# Side-chain replacements in a minibinder against a Paracoccus blue-light sensor

The target was the Paracoccus protein known as Sensors of blue-light using FAD.

Target sequence: MNAHSFVLYRSETSLTPKSDVTRAMIGCARRSNLEQSLTGFLHHDDGIFFHWLEGDGDNLSLTMERIGRDPRHRNLVTLASGPLPQRRFPDCPMGYSTQSDYSLLRWMADHAVTVREQSAYAMALLSFLEERAGTPGHCQTGSQPSRSIWRAKASM

Starting minibinder sequence: SKAERIIRMLVLIAVFNAGMKSDKELYNTLLSSYPANSPDDSDEQRKVWKKIIELLIKLVRESDMTPLEIKETLVKELEKQ

Computed backbone of the complex, before any changes:
Amino acid sequence: MNAHSFVLYRSETSLTPKSDVTRAMIGCARRSNLEQSLTGFLHHDDGIFFHWLEGDGDNLSLTMERIGRDPRHRNLVTLASGPLPQRRFPDCPMGYSTQSDYSLLRWMADHAVTVREQSAYAMALLSFLEERAGTPGHCQTGSQPSRSIWRAKASM
Amino acid sequence: SKAERIIRMLVLIAVFNAGMKSDKELYNTLLSSYPANSPDDSDEQRKVWKKIIELLIKLVRESDMTPLEIKETLVKELEKQ
């Protein structure tokens, strides 16, 4: 019914988790995703990005081309992609967590994910990202305008 | 430590690529992701890291370990070198 798609990828980055540069990148990505009606979640684990991005197939393809050319990461590998009947992150334009919030290796151990289950790793990663999105504070839409500025405009 | 952070990164890369790559392809992926050509690394240190990568692939293919157990095993193996 809906012509939505998803891409799950990993890449390598020299960006420091939660640094000012990383926060600026996340803010820009969130704004772009809102404009393109894309949603998703980025986990930043010690030099690696794990990212699920979903939405309209054409917008997603264009966004993935820009991501692939972005010099802030390298060695991008698509782990899974395909049609998507229903969004997995419908209220999350650009979620973000790091290994200090919950590391992926610890999560896999806590869930007894072993290397024998390799064919299910994309789904395990998606489950991890969905749990991060369900944790308060990871799916904020970005900084709101100052309340005093906003309220001054509203009172006009 | 730096070494432990490198091992953690390599384990995550291996786990998420092993199902899609041959052993040769996975080795090359891990080697390209490892900063093996640091000016400070001796030829002997580079050999040690290549052995660590080979052991990582073996554990991913042949064991029932969790990725965290693999990381811990590799850290211990590196310390023996």

The structures and binding effects described here, however plausible, were predicted rather than measured.

## Phenylalanine in place of Asn37

With phenylalanine in place of Asn37, in its second helix, the binder ranked better than the starting design. Asparagine had made no lasting contact, whereas the ring lay against target Gly47, whose lack of a side chain probably left room for it. Binder Arg8 also gained a salt bridge to target Asp45 and hydrogen bonds to the Asp45 and Asp46 backbone. The replacement was kept.

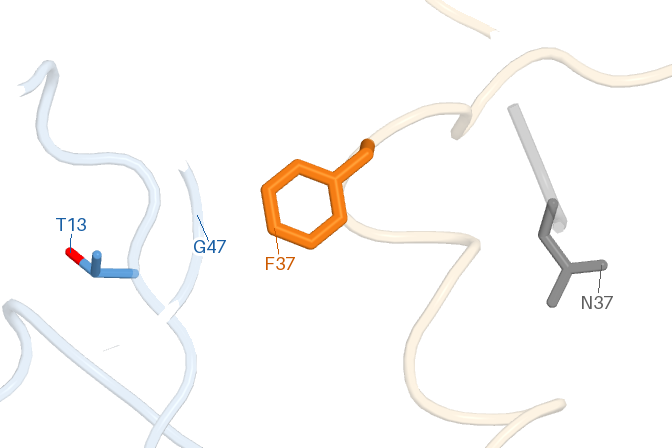
Phenylalanine (orange) in place of Asn37 (gray), with target Thr13 and Gly47 (blue) and the old binder overlaid on the new pose. In every panel, a dashed line is a polar contact in that particular model; the text goes by what most predictions agree on, which may be fewer bonds.

## Isoleucine in place of Met65

Isoleucine in place of Met65, in a binder loop, was predicted to weaken binding greatly and was discarded. Methionine had shared a backbone-to-backbone hydrogen bond with target Val115. The variant could not be placed reliably on the target, leaving the cause uncertain.

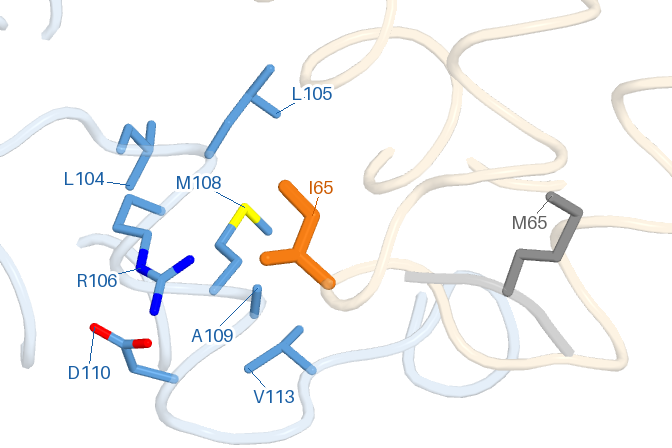
Isoleucine in place of Met65, overlaid on the earlier pose, with target residues including Leu105, Met108 and Ala109.

## Tryptophan in place of Val15

Tryptophan in place of Val15, in the first helix, ranked far worse than the best design so far and was dropped. Valine had rested against target Tyr121; the indole met Met108 and Val115 instead, and binder Arg8 lost its hydrogen bonds to the target backbone. The site appeared to suit a compact nonpolar group.

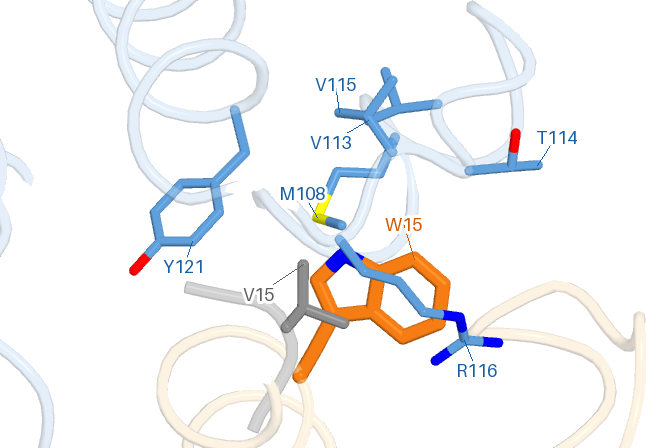
Tryptophan in place of Val15, with target residues including Met108, Val115 and Tyr121.

## Isoleucine in place of Thr66

By the model, isoleucine in place of the binder's loop residue Thr66 made binding much less likely, so threonine stayed. It had only grazed target Val113 and Thr114, too little to explain why the variant lacked a dependable pose.

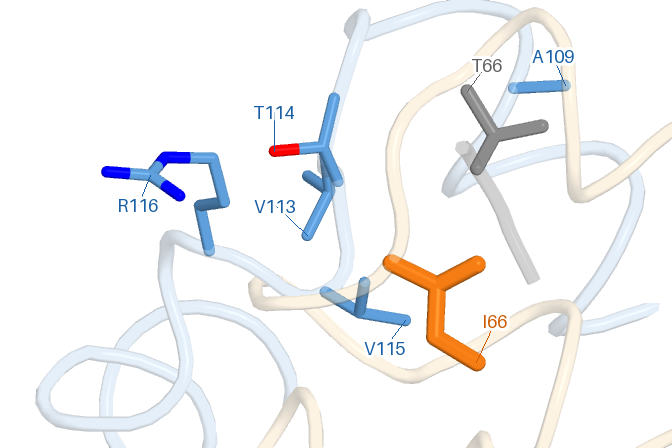
Isoleucine in place of Thr66, overlaid on the earlier pose, with target residues including Val113 and Thr114.

## Lysine in place of Pro67

Lysine in place of Pro67, in the fourth helix, was far inferior by the score and was rejected. Proline had sat against target Met108, while the variant had no trustworthy placement. A flexible, charged residue may have sacrificed both nonpolar packing and rigidity at the start of the helix.

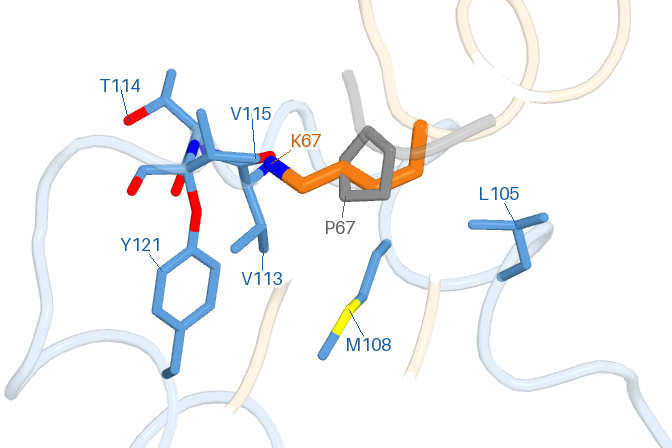
Lysine in place of Pro67, with target residues including Met108 and Tyr121.

## Tyrosine in place of Leu59

The design with tyrosine in place of Leu59, in the third helix, ranked worse and was set aside. Leucine had brushed target Val115, and tyrosine found no consistent partner. Binder Arg8 lost the bonds gained in the first step, suggesting an indirect effect on how the binder sat.

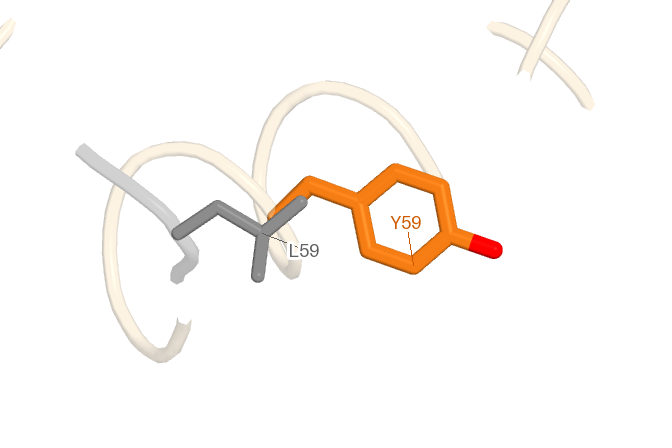
Tyrosine in place of Leu59, with no target residue near enough to draw.

## Alanine in place of Met9

Alanine in place of Met9, in the first helix, was predicted to weaken binding and was not kept. Contact moved from target Ile48 to Asp46. Binder Arg5 and Phe16 gained contacts, but Arg8 lost its hydrogen bonds to the target backbone and Leu12 parted from target Phe50. A methyl group was probably too short to cover this nonpolar patch.

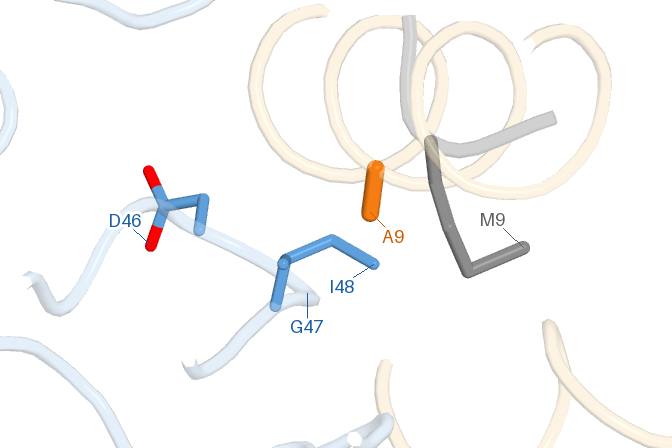
Alanine in place of Met9, with target Asp46, Gly47 and Ile48.

## Asparagine in place of Met65

Asparagine in place of Met65 ranked far worse, and the binder loop stayed as it was. No credible pose emerged to show what became of the backbone bond to target Val115, so the contacts offered no explanation.

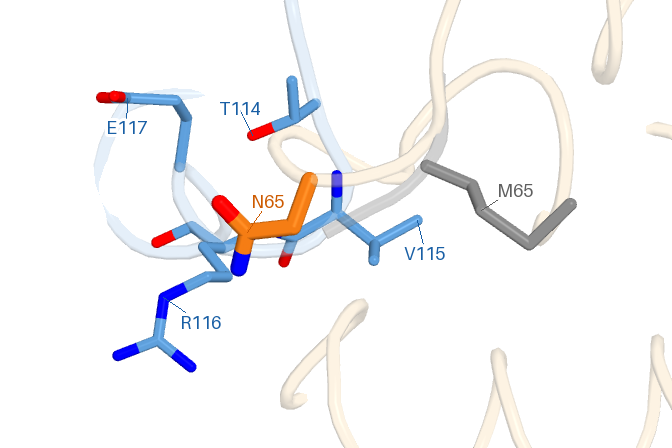
Asparagine in place of Met65, overlaid on the earlier pose, with target Thr114, Val115, Arg116 and Glu117.

## Phenylalanine in place of Ala36

Phenylalanine in place of Ala36, in the second helix, was superior by the score and was carried forward. Alanine had scarcely reached target Arg74, whereas the ring lay against Glu12, Thr13 and Arg74, plausibly covering the carbon portions of these polar residues. Binder Phe37 also reached target Glu12 and binder Arg5 met target Asp46, although the salt bridge from binder Arg8 to Asp46 was lost.

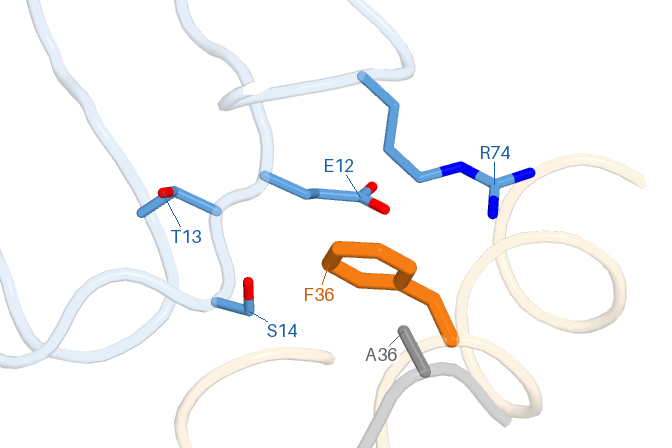
Phenylalanine in place of Ala36, with target Glu12, Thr13, Ser14 and Arg74.

## Leucine in place of Thr66

A large loss of binding was predicted for leucine in place of Thr66, and it was discarded. Threonine had lightly touched target Ala109, Val113 and Thr114; the variant's position was unresolved. As isoleucine had fared similarly, the small polar residue may have helped shape the binder loop.

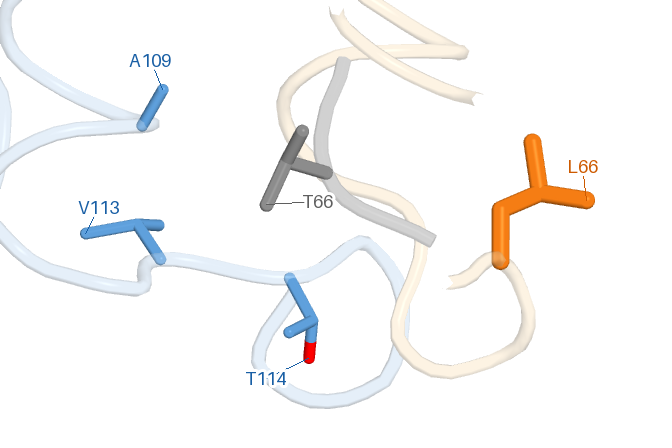
Leucine in place of Thr66, overlaid on the earlier pose, with target Ala109, Val113 and Thr114.

## Glutamate in place of Asn17

With glutamate in place of Asn17, in the first helix, the binder was more likely to bind, by the model, and became the best design so far. Asparagine had only skimmed target Arg10 and Val77. Glutamate formed a salt bridge with the former and rested against the latter, so its negative charge and extra reach probably accounted for the gain.

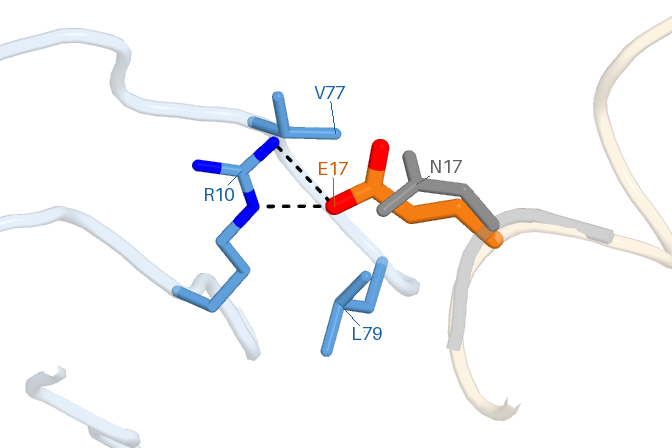
Glutamate in place of Asn17, with target Arg10, Val77 and Leu79.

## Tyrosine in place of Glu17

Tyrosine in place of the binder's new Glu17 was inferior by the score, so glutamate remained. The ring still contacted target Arg10 and Val77 but could form no salt bridge, implying that complementary charge mattered more here than bulk.

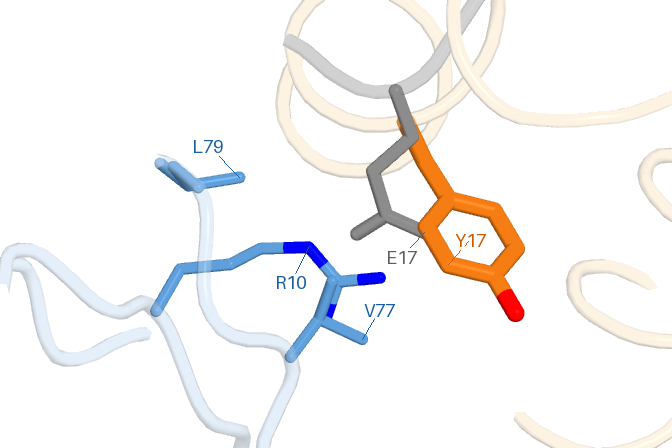
Tyrosine in place of Glu17, with target Arg10, Val77 and Leu79.

## Tyrosine in place of Ala18

Tyrosine in place of Ala18, in the first helix, left the ranking essentially unchanged and was not adopted. Alanine had hardly met target Gln118; tyrosine contacted Val115, Gln118 and Tyr121 and hydrogen-bonded to the Val115 backbone. Contacts lost by binder Arg5, Val60 and Leu68 may have offset these gains.

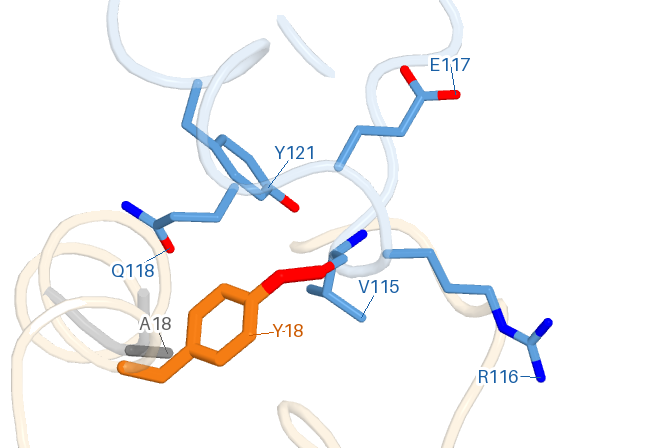
Tyrosine in place of Ala18, with target residues including Val115, Gln118 and Tyr121.

## Tryptophan in place of Leu12

Weaker binding was predicted with tryptophan in place of Leu12, in the first helix, and leucine was retained. It had nestled among target Asp45, Ile48, Phe50, Leu104 and Leu105. Tryptophan hydrogen-bonded to Asp45 and reached Met108 but left Ile48. Although binder Thr66 gained a contact, Arg8 and Phe16 lost some of theirs, suggesting that the indole crowded a well-filled site.

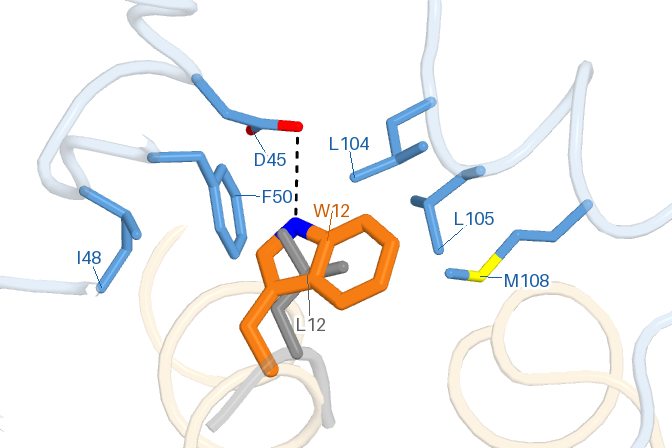
Tryptophan in place of Leu12, with target Asp45, Ile48, Phe50, Leu104, Leu105 and Met108.

## Glutamate in place of Val15

Glutamate in place of the binder's Val15 ranked far worse and was rejected. Packing against target Tyr121 gave way to a salt bridge with target Arg116, which left binder Asp64 and bonded to the backbone of binder Val60 and Met65. One salt bridge thus displaced another, and the loss of a compact nonpolar group again seemed costly.

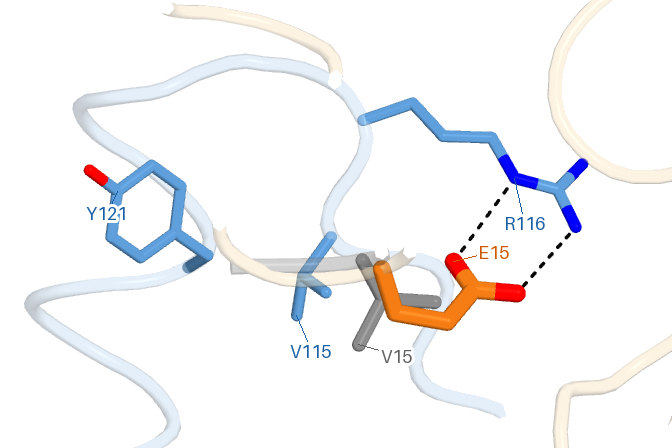
Glutamate in place of Val15, with target Val115, Arg116 and Tyr121.

## Aspartate in place of Met65

Aspartate in place of Met65 left the binder much less likely to bind, by the model, and was dropped. Methionine's backbone had paired with target Val115, but this variant had no reliable pose. Branched, polar and charged alternatives had all fared alike, perhaps because methionine's long nonpolar chain supported the loop.

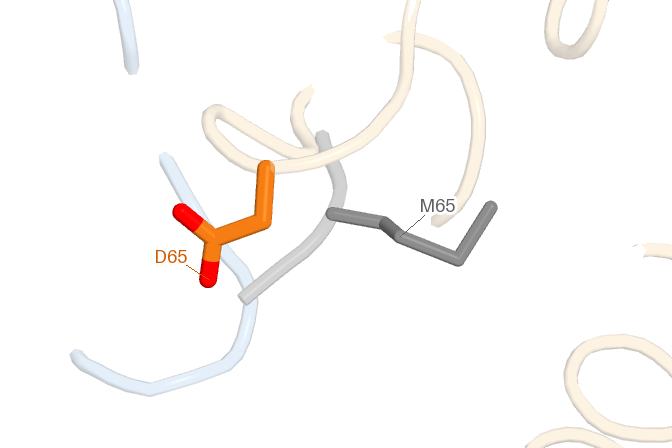
Aspartate in place of Met65, overlaid on the earlier pose, with no target residue near enough to draw.

## Glutamine in place of Ser63

Glutamine in place of Ser63, in the same binder loop, was about equal by the score and was not carried forward. Serine had grazed target Val115 and Arg116; glutamine lay against Arg116 and hydrogen-bonded with it. In exchange, binder Asp64 lost its packing there, and binder Val60 and Met65 lost their backbone bonds to the target. The Met65 bond alone therefore seemed unlikely to explain that position's sensitivity.

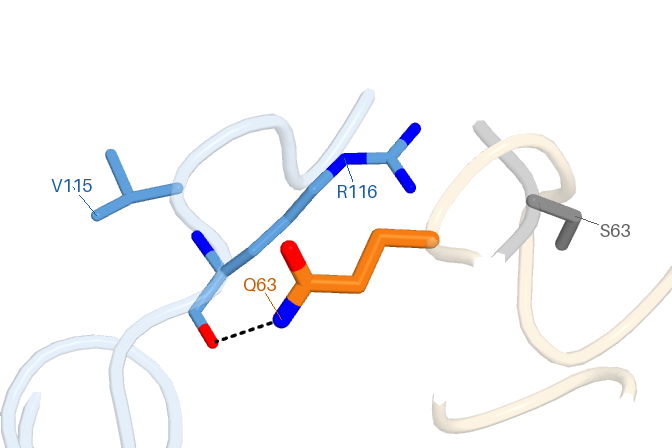
Glutamine in place of Ser63, with target Val115 and Arg116.

## Asparagine in place of Pro67

Asparagine in place of Pro67 was predicted to weaken binding sharply and was discarded. Proline had contacted target Met108 and Tyr121, whereas asparagine held no stable contact. The binder shifted, and its Arg8 lost the bonds gained in the first step. As with lysine, the rigid nonpolar ring appeared hard to replace.

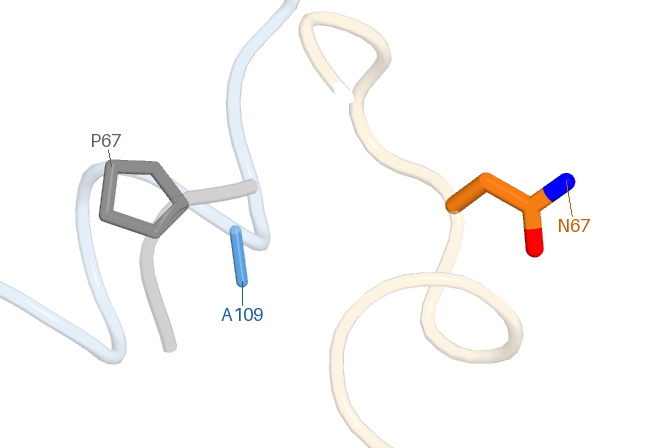
Asparagine in place of Pro67, with target Ala109 and the old binder overlaid on the new pose.

## The final design and what the predictions favored

The best design overall carried glutamate in place of Asn17 and phenylalanine in place of both Ala36 and Asn37. It ranked far better than the start, and its interface was predicted with confidence.

Final sequence: SKAERIIRMLVLIAVFEAGMKSDKELYNTLLSSYPFFSPDDSDEQRKVWKKIIELLIKLVRESDMTPLEIKETLVKELEKQ

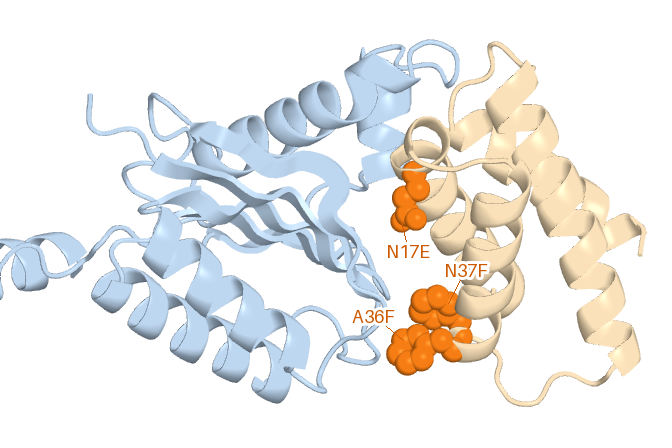
The final complex, with the target pale blue, the binder pale orange and the side chains that differ from the start as orange spheres.

The predictions favored a closely fitted nonpolar face on the binder's first helix: a long Met9 against target Ile48, a medium-sized Leu12 among target Ile48, Phe50, Leu104 and Leu105, and a compact Val15 against target Tyr121. Binder Phe16, never varied, extended this face. Complementary charges flanked it, with binder Arg5, Arg8 and Glu17 paired with target Asp46, Asp45 and Arg10, respectively. On the second helix, aromatic rings were favored at positions 36 and 37, over target Glu12, Thr13, Gly47 and Arg74.

Near the target's Met108 to Arg116 stretch, the model favored retaining binder Met65, Thr66 and Pro67, with binder Asp64 paired to Arg116. It disfavored every replacement tried at positions 65 to 67, as well as large rings at 12, 15 and 59, negative charge at 15, a short side chain at 9 and loss of the charge at 17. New contacts at 18 and 63 came at the expense of existing ones and brought no predicted benefit.